Biochemist: An exposed β-strand offers backbone hydrogen bonds but little of a pocket, so a binder has to satisfy polar groups while finding somewhere to bury its side chains. That is the problem at this site on an ACT domain-containing protein from the Terrabacteria group.

The target sequence is: MVDERWVFVIKVHDKPGALTAIASVFSSRGVSVDTTLGSSAAGLLEAPSTIVLSFHATERKKETLLRTLARLQQVVQVEAYPYTARELRSIAIVRVSPDEKMADLPREVHTEIISESGDSKTVLLTGATRAVDRAVHSLQERGTLKDVVSAVMAV

The starting binder is: MSEFEKAKKEAFELAKKYGVDKLAVLTRETEEGEPFAFMLASDNLELAAEVQKILDEAVKREASQ

Predicted structure:
Amino acid sequence: MVDERWVFVIKVHDKPGALTAIASVFSSRGVSVDTTLGSSAAGLLEAPSTIVLSFHATERKKETLLRTLARLQQVVQVEAYPYTARELRSIAIVRVSPDEKMADLPREVHTEIISESGDSKTVLLTGATRAVDRAVHSLQERGTLKDVVSAVMAV
Amino acid sequence: MSEFEKAKKEAFELAKKYGVDKLAVLTRETEEGEPFAFMLASDNLELAAEVQKILDEAVKREASQ
Repeated sequence: MVDERWVFVIKVHDKPGALTAIASVFSSRGVSVDTTLGSSAAGLLEAPSTIVLSFHATERKKETLLRTLARLQQVVQVEAYPYTARELRSIAIVRVSPDEKMADLPREVHTEIISESGDSKTVLLTGATRAVDRAVHSLQERGTLKDVVSAVMAV
Repeated sequence: MSEFEKAKKEAFELAKKYGVDKLAVLTRETEEGEPFAFMLASDNLELAAEVQKILDEAVKREASQ
């Protein structure tokens, strides 16, 4: 069976303990996480916190992880999505050559220059998961991509 | 320097100990400049767990001032 890419959207209590417990589950099953998004609202929201993970696994192993996470005391709810689900968006922070022009990237990707220096530009990319992937690959193919950090979120 | 800004520096120092692992922190602030929300992203789940702890504790400390 071939590995596929999955996204778990996990609603949790007690974020510090929850993320540690989730990390232990993935580690014990030998599954590396590709991206992690953690978030918090500084005392403004009473709702459970959300953690979003992406990873590669067979469908069988994804189902095992899903069931195991759902039983954790700290987990309120976990939902699984295929990486290409329409509910998902990617966020990427890229560092590129200072001469790189963002207008050359695919139209479906939103770009925002966060900072500039003589050595590089830091740019925020957002969009559908595959659109952001294509934009990052385009920067890599041009030879201007210096660094990338990305995450997935559900909308 | 705020408690949250000190915590962000601690988090990036921790990322260095994990080697070349990637870490990003995005912050939203009130008009008064106080952090009220953050997102963190990483490709290392164990680093993300430790960073989440550091940042959550700093938010609690500032809220209690």

How do they meet?

Structural biologist: The binder's second strand pairs with the target strand around Thr36 and Gly38. Its second helix lies against the target helix bearing Leu19, and its first strand reaches target Ile93 and Val149. All structures and outcomes here are computed predictions, with no laboratory measurement behind them. Each trial is compared with the parent, the best design so far.

Biochemist: What does Asp56Pro do to the binder?

Structural biologist: Predicted affinity is lower, and the starting design remains the parent. Asp56, in the second helix, makes a salt bridge with target Lys15 and a hydrogen bond to target Ser40. The variant has no reliable placement. Proline removes the charge and the backbone NH that a helix relies on, and either loss could matter.

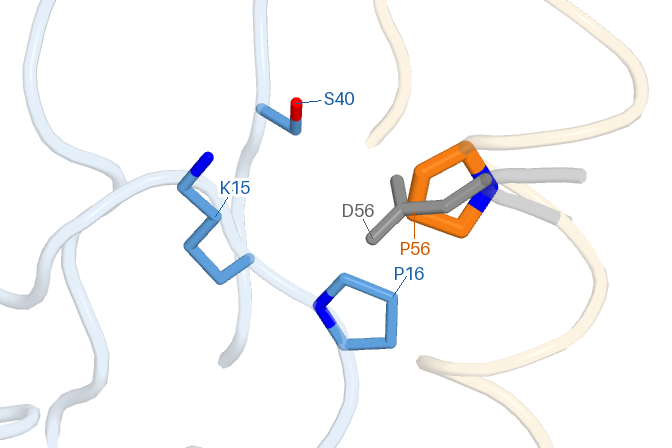
Asp56Pro near target Lys15, Pro16 and Ser40, with the old side chain gray, the new one orange and target residues blue. Here and below, any dashes link polar atoms that lie close in one sampled model; the description keeps to bonds found in a majority of the models.

Biochemist: And Ala41Glu, in the second strand?

Structural biologist: It is predicted to strengthen binding and becomes the parent. Binder Ala41 only grazes target Thr36 and the stretch from Val149 to Ala151, whereas Glu41 makes a backbone hydrogen bond with Thr36. The pairing slides by one residue, so target Ser40 now bonds to binder Ala37 instead of Phe38. The benefit may come from this new register more than from the charge.

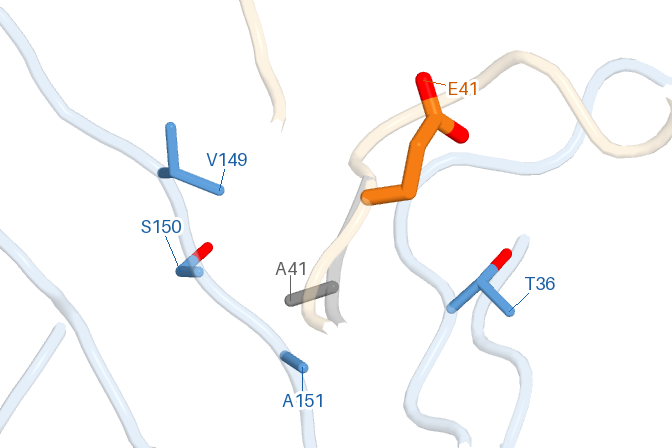
Ala41Glu with target Thr36, Val149, Ser150 and Ala151.

Biochemist: How does Val59Ile fare?

Structural biologist: It is inferior by the score and is dropped. At this position in the second helix, both side chains rest against target Ser40, Ala41 and Ala42. The contacts don't explain the decline.

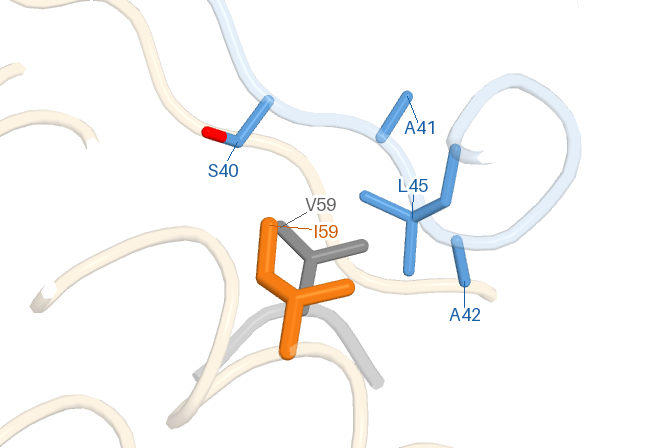
Val59Ile beside target Ser40, Ala41, Ala42 and Leu45.

Biochemist: What about Met39Pro/Val59Met?

Structural biologist: That variant is far less likely to bind, by the model, and cannot be placed with confidence. In the parent, binder Met39 shares a backbone hydrogen bond with target Gly38, and Val59 touches target Ser40 through Ala42. Proline has no NH for strand pairing, which makes it the natural suspect, but the two edits are not separated.

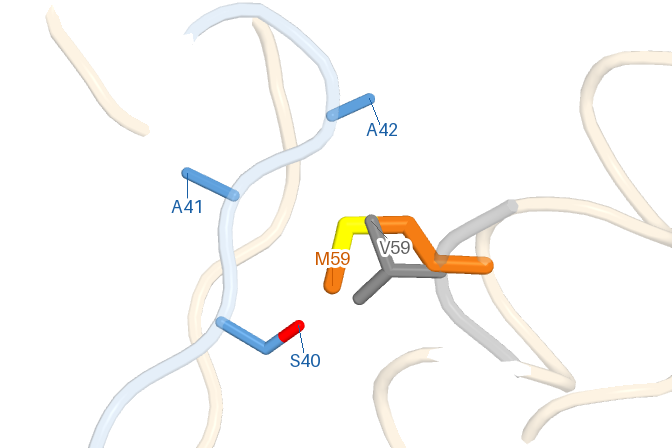
Val59Met near target Ser40, Ala41 and Ala42, with the variant laid onto the earlier pose.

Biochemist: What happens with Leu40Phe?

Structural biologist: Predicted affinity is higher, so it is carried forward. Binder Leu40 lies against target Leu37, Ile91 and Val149 through Ala151. Phe40 instead takes over the backbone bond to target Thr36, while binder Met39 picks up target Leu37. The strand has slid again, and I suspect the rearrangement counts for more than the ring itself.

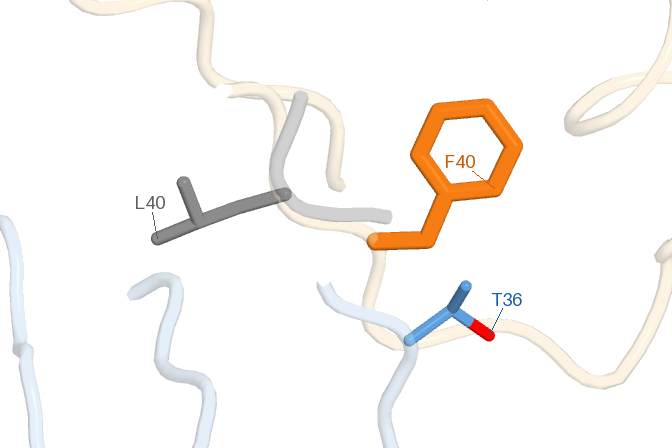
Leu40Phe at target Thr36, with the old binder laid onto the new pose.

Biochemist: Arg28Gly is in a binder loop. What is the result?

Structural biologist: It is predicted to weaken binding greatly, and the parent stands. Arg28 forms a salt bridge with target Glu112, and glycine makes no lasting contact. The strand also slips, with binder Ala37 again bonded to target Ser40 and Met39 leaving target Leu37. The lost charge pair, or a more flexible loop, may destabilize the parent's register.

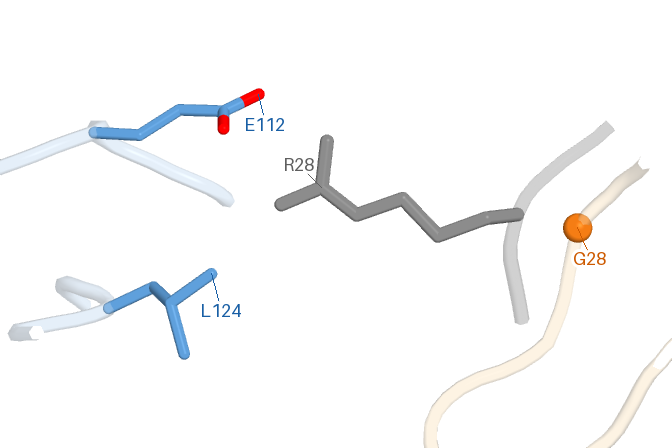
Arg28Gly with target Glu112 and Leu124.

Biochemist: And Phe36Asn/Phe38Ile together?

Structural biologist: The pair is inferior by the score and is not kept. Binder Phe36 and Phe38 make backbone bonds with target Ser40 and Gly38, respectively. Asn36 has no stable contact, and Ile38 merely leans on Ser40. Binder Leu45 gains target Phe26, apparently too little to compensate. The aromatic side chains may hold this strand in position, though neither edit can be blamed alone.

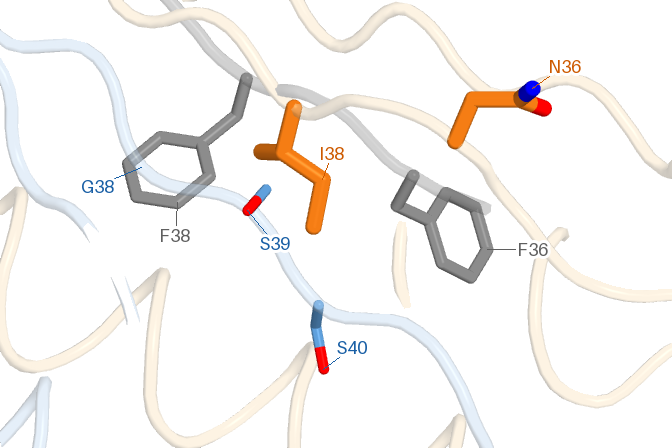
Phe36Asn/Phe38Ile near target Gly38, Ser39 and Ser40.

Biochemist: What does Ala37Leu give?

Structural biologist: Predicted affinity is much higher, making this the new parent. Binder Ala37 hardly reaches target Gly38, but leucine extends from the second strand to target Leu37 and Ser39. Binder Pro35 also gains target Ala41, and Met39 trades target Leu37 for Ala92. The larger nonpolar side chain probably covers surface that alanine leaves open beside the paired strands.

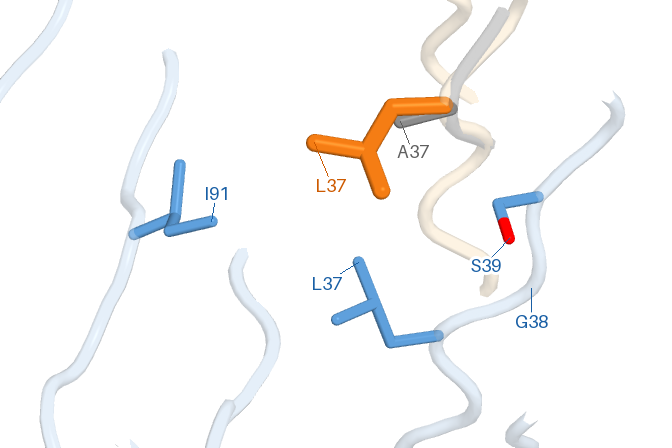
Ala37Leu among target Leu37, Gly38, Ser39 and Ile91.

Biochemist: How about Met39Leu/Phe40Leu?

Structural biologist: This design is more likely to bind, by the model, and both edits stay. Binder Leu39 keeps methionine's contacts with target Ile91, Val149, Ser150 and Ala151, giving up Ala92 and Ile93. Leu40 preserves the backbone bond to target Thr36, so that register no longer needs phenylalanine. Binder Ala48 gains target Leu19 and Thr36, although Asp56 loses its bond to target Ser40. The helix may be better seated, but the credit belongs to the pair.

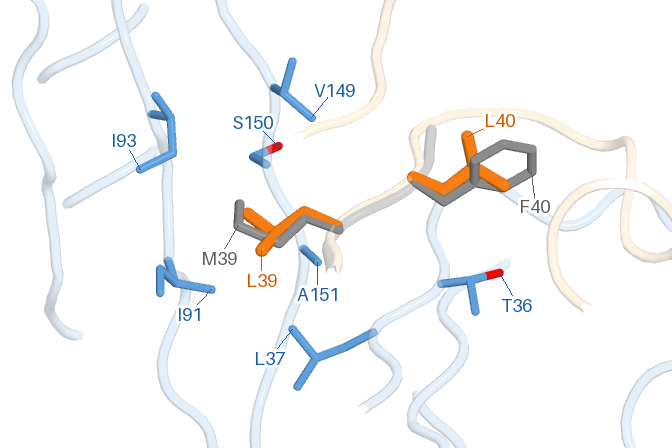
Met39Leu/Phe40Leu with target Thr36, Ile91, Ile93, Val149, Ser150 and Ala151.

Biochemist: What is the outcome of Lys22Tyr?

Structural biologist: It is far inferior by the score, so lysine stays. From a binder loop, Lys22 forms a salt bridge with target Asp147, hydrogen-bonds to the backbone of Val148 and lies against Val149. With tyrosine, no dependable complex emerges. A rigid, neutral ring is presumably a poor substitute for a flexible chain with a charged tip.

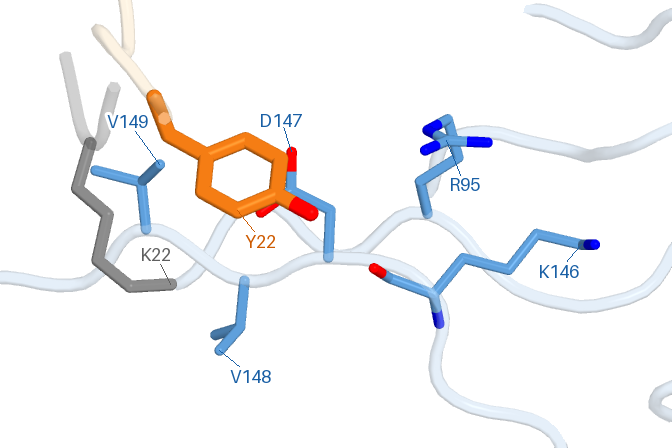
Lys22Tyr near target Asp147, Val148 and Val149, with the variant laid onto the earlier pose.

Biochemist: And Leu37Tyr on the binder?

Structural biologist: It is predicted to weaken binding sharply and is discarded. Leucine rests on target Ser39. Tyrosine touches both Ser39 and Ser40 and makes backbone hydrogen bonds with Ser40, but the binder shifts. Its Phe36 loses the bond to Ser40, Phe38 leaves target Thr36, and Leu26 moves from target Ile93 to Leu124. The ring seems to fit only by disturbing its neighbours.

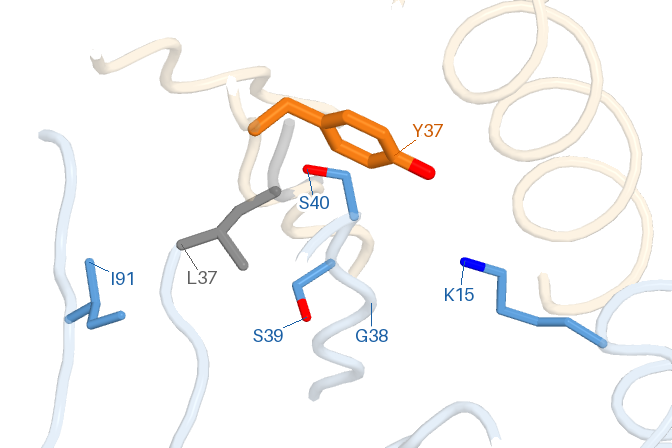
Leu37Tyr with target Gly38, Ser39, Ser40 and Ile91.

Biochemist: Ala24Ile/Phe38Trp enlarges a residue on each of two strands. What follows?

Structural biologist: Predicted affinity is lower, and neither edit is retained. Binder Ile24 adds target Ile93 to alanine's contact with Val149. Trp38 adds target Leu19 while keeping Thr36 and Gly38. However, binder Leu26 loses Ile93, and both Leu39 and Glu41 lose Val149. The added bulk may displace existing contacts, though I cannot say which edit is responsible.

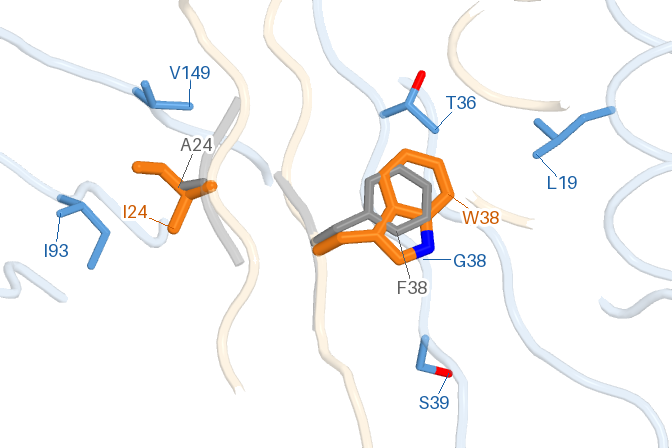
Ala24Ile/Phe38Trp with target Leu19, Thr36, Gly38, Ile93 and Val149.

Biochemist: What does Glu34Pro change?

Structural biologist: Predicted affinity is about the same, so the parent is retained. Neither residue makes a persistent target contact from this binder loop. Proline is probably tolerated because the position takes no part in pairing with the target.

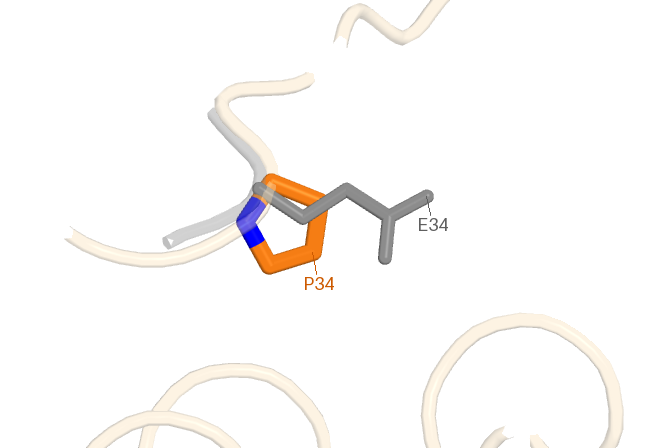
Glu34Pro, with no target residue close enough to be drawn.

Biochemist: And Ala49Leu, in the second helix?

Structural biologist: That variant is less likely to bind, by the model, and is set aside. Binder Ala49 touches target Pro16, and leucine reaches Leu19 as well. Across the interface, though, binder Lys22 loses its salt bridge with target Asp147, while Ala24 and Leu39 lose target Val149. Extra bulk between the helices may lever the other side away.

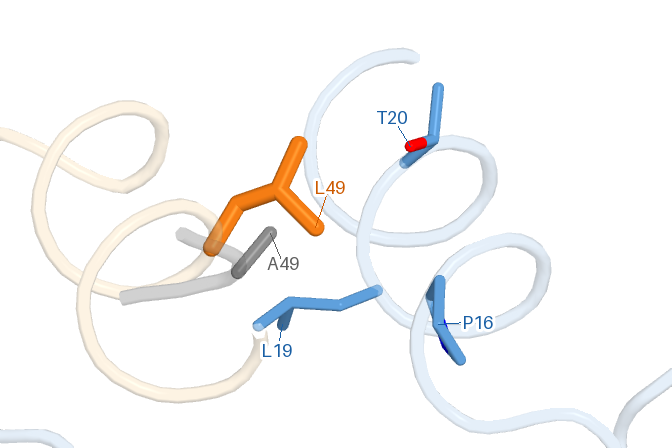
Ala49Leu beside target Pro16, Leu19 and Thr20.

Biochemist: What about Phe12Leu, in the first helix?

Structural biologist: It is essentially level by the score and is not adopted. Neither side chain engages the target consistently. Binder Asp56 regains its bond to target Ser40, and Val59 touches target Ser40 and Ala41, while Ala48 loses target Thr36. These adjustments make no evident net difference.

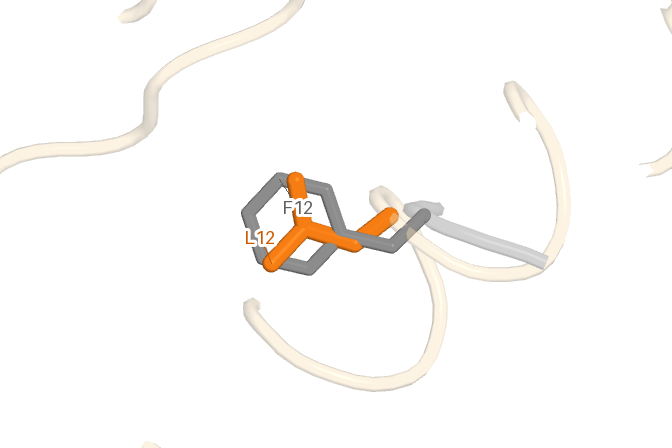
Phe12Leu, with no target residue near enough to be shown.

Biochemist: How does Phe38Leu do?

Structural biologist: Predicted affinity is much lower, and phenylalanine stays. Binder Leu38 keeps the backbone bond and packing with target Gly38 but no longer reaches Thr36. Binder Ala48 also loses target Leu19 and Thr36, and a regained salt bridge between binder Arg28 and target Glu112 does not rescue it. Glycine has no side chain, so a flat ring may be especially good at filling the space above it.

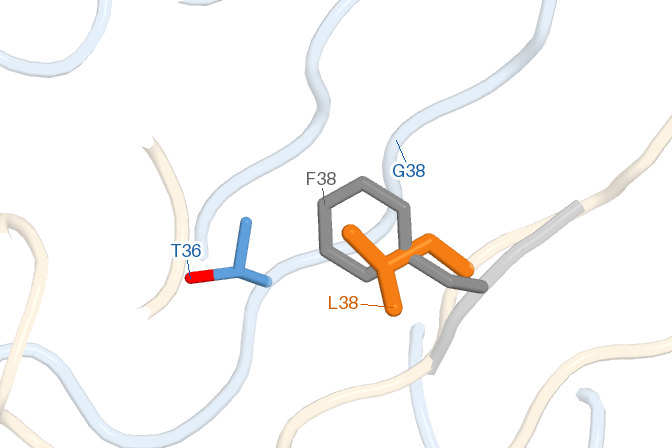
Phe38Leu over target Thr36 and Gly38.

Biochemist: And Leu39His, next door?

Structural biologist: It is far less likely to bind, by the model, and is rejected. Binder Leu39 sits in the largely nonpolar patch of target Ile91, Val149, Ser150 and Ala151. The histidine variant has no convincing bound arrangement. Burying polar ring nitrogens there would probably cost more than the patch can repay.

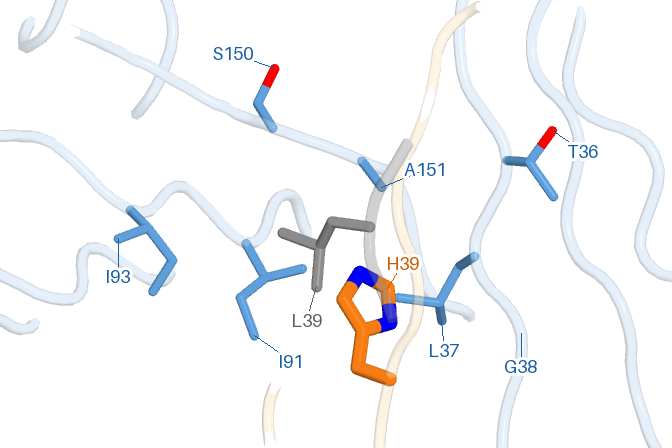
Leu39His near target Leu37, Ile91, Ser150 and Ala151, with the variant laid onto the earlier pose.

Biochemist: What happens with Leu37Glu on the binder?

Structural biologist: It is predicted to weaken binding substantially, so the parent stands. Glutamate replaces leucine's packing against target Ser39 with a hydrogen bond to it. That bond may not offset stripping water from a carboxylate. Alongside alanine and tyrosine, this suggests that the position favors a medium-sized nonpolar side chain.

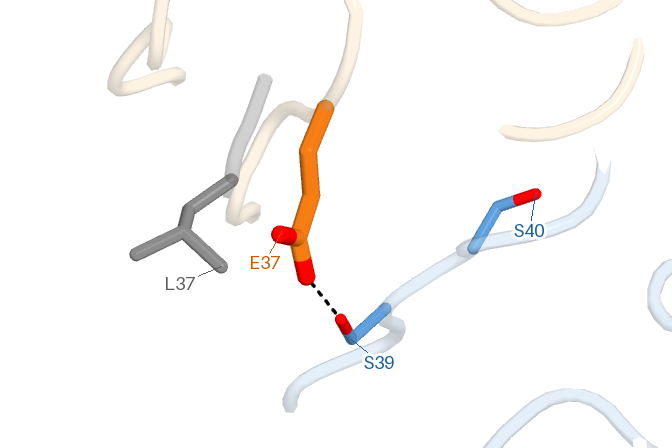
Leu37Glu at target Ser39 and Ser40, with the old binder laid onto the new pose.

Biochemist: And Lys22His?

Structural biologist: It is inferior by the score and is not kept. Binder His22 preserves the hydrogen bond to the backbone of target Val148, but loses the Asp147 salt bridge and the Val149 contact. Histidine is shorter and mostly neutral, so, as with tyrosine, the missing charge and flexible reach are plausible causes.

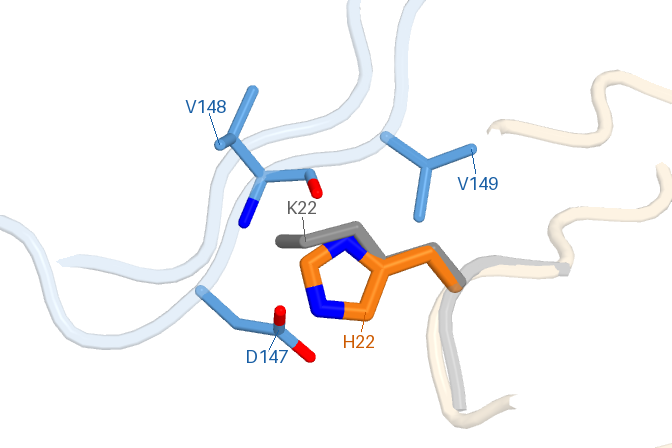
Lys22His with target Asp147, Val148 and Val149.

Biochemist: Which design comes out best overall?

Structural biologist: The parent established by Met39Leu/Phe40Leu. With position 40 back to leucine, it differs from the start by Ala37Leu/Met39Leu/Ala41Glu. Its predicted affinity is much higher than the starting design's, and its interface is modelled with confidence.

Its sequence is: MSEFEKAKKEAFELAKKYGVDKLAVLTRETEEGEPFLFLLESDNLELAAEVQKILDEAVKREASQ

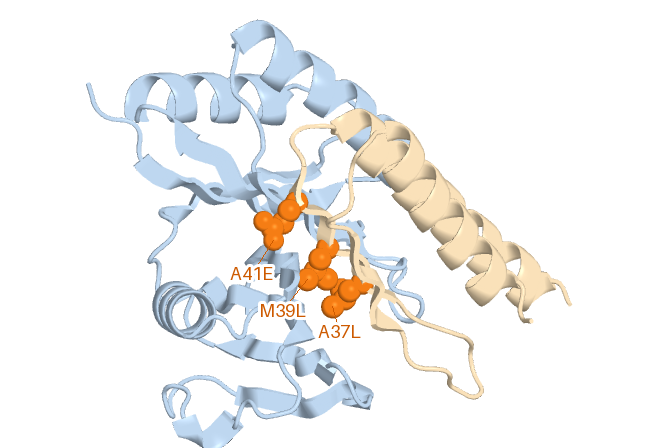
The final complex, with the target pale blue, the binder pale orange and side chains that differ from the start as orange spheres.

Biochemist: So what does this target want from a binder?

Structural biologist: The predictions favor a strand in a particular register, with binder positions 36, 38, 40 and 42 making backbone bonds to target Ser40, Gly38, Thr36 and Asp34, respectively. They favor phenylalanine at 38 over target Gly38, leucine at 37 against target Ser39, and a nonpolar side chain such as leucine at 39, facing target Ile91 and Val149. Binder Glu41 ends up hydrogen-bonded to target Ser150.

On one flank, they favor a long, positively charged side chain at binder position 22 for target Asp147. On the other, they favor a small residue at 49 against target Pro16, and keeping Asp56 opposite target Lys15. Binder Arg28 is also worth retaining rather than replacing with glycine, although its salt bridge is not a steady feature.

They argue against proline in the pairing strand or contacting helix, polar replacements at 37 or 39, and bulk that gains a local contact while pulling the binder off target Ile93 or Val149.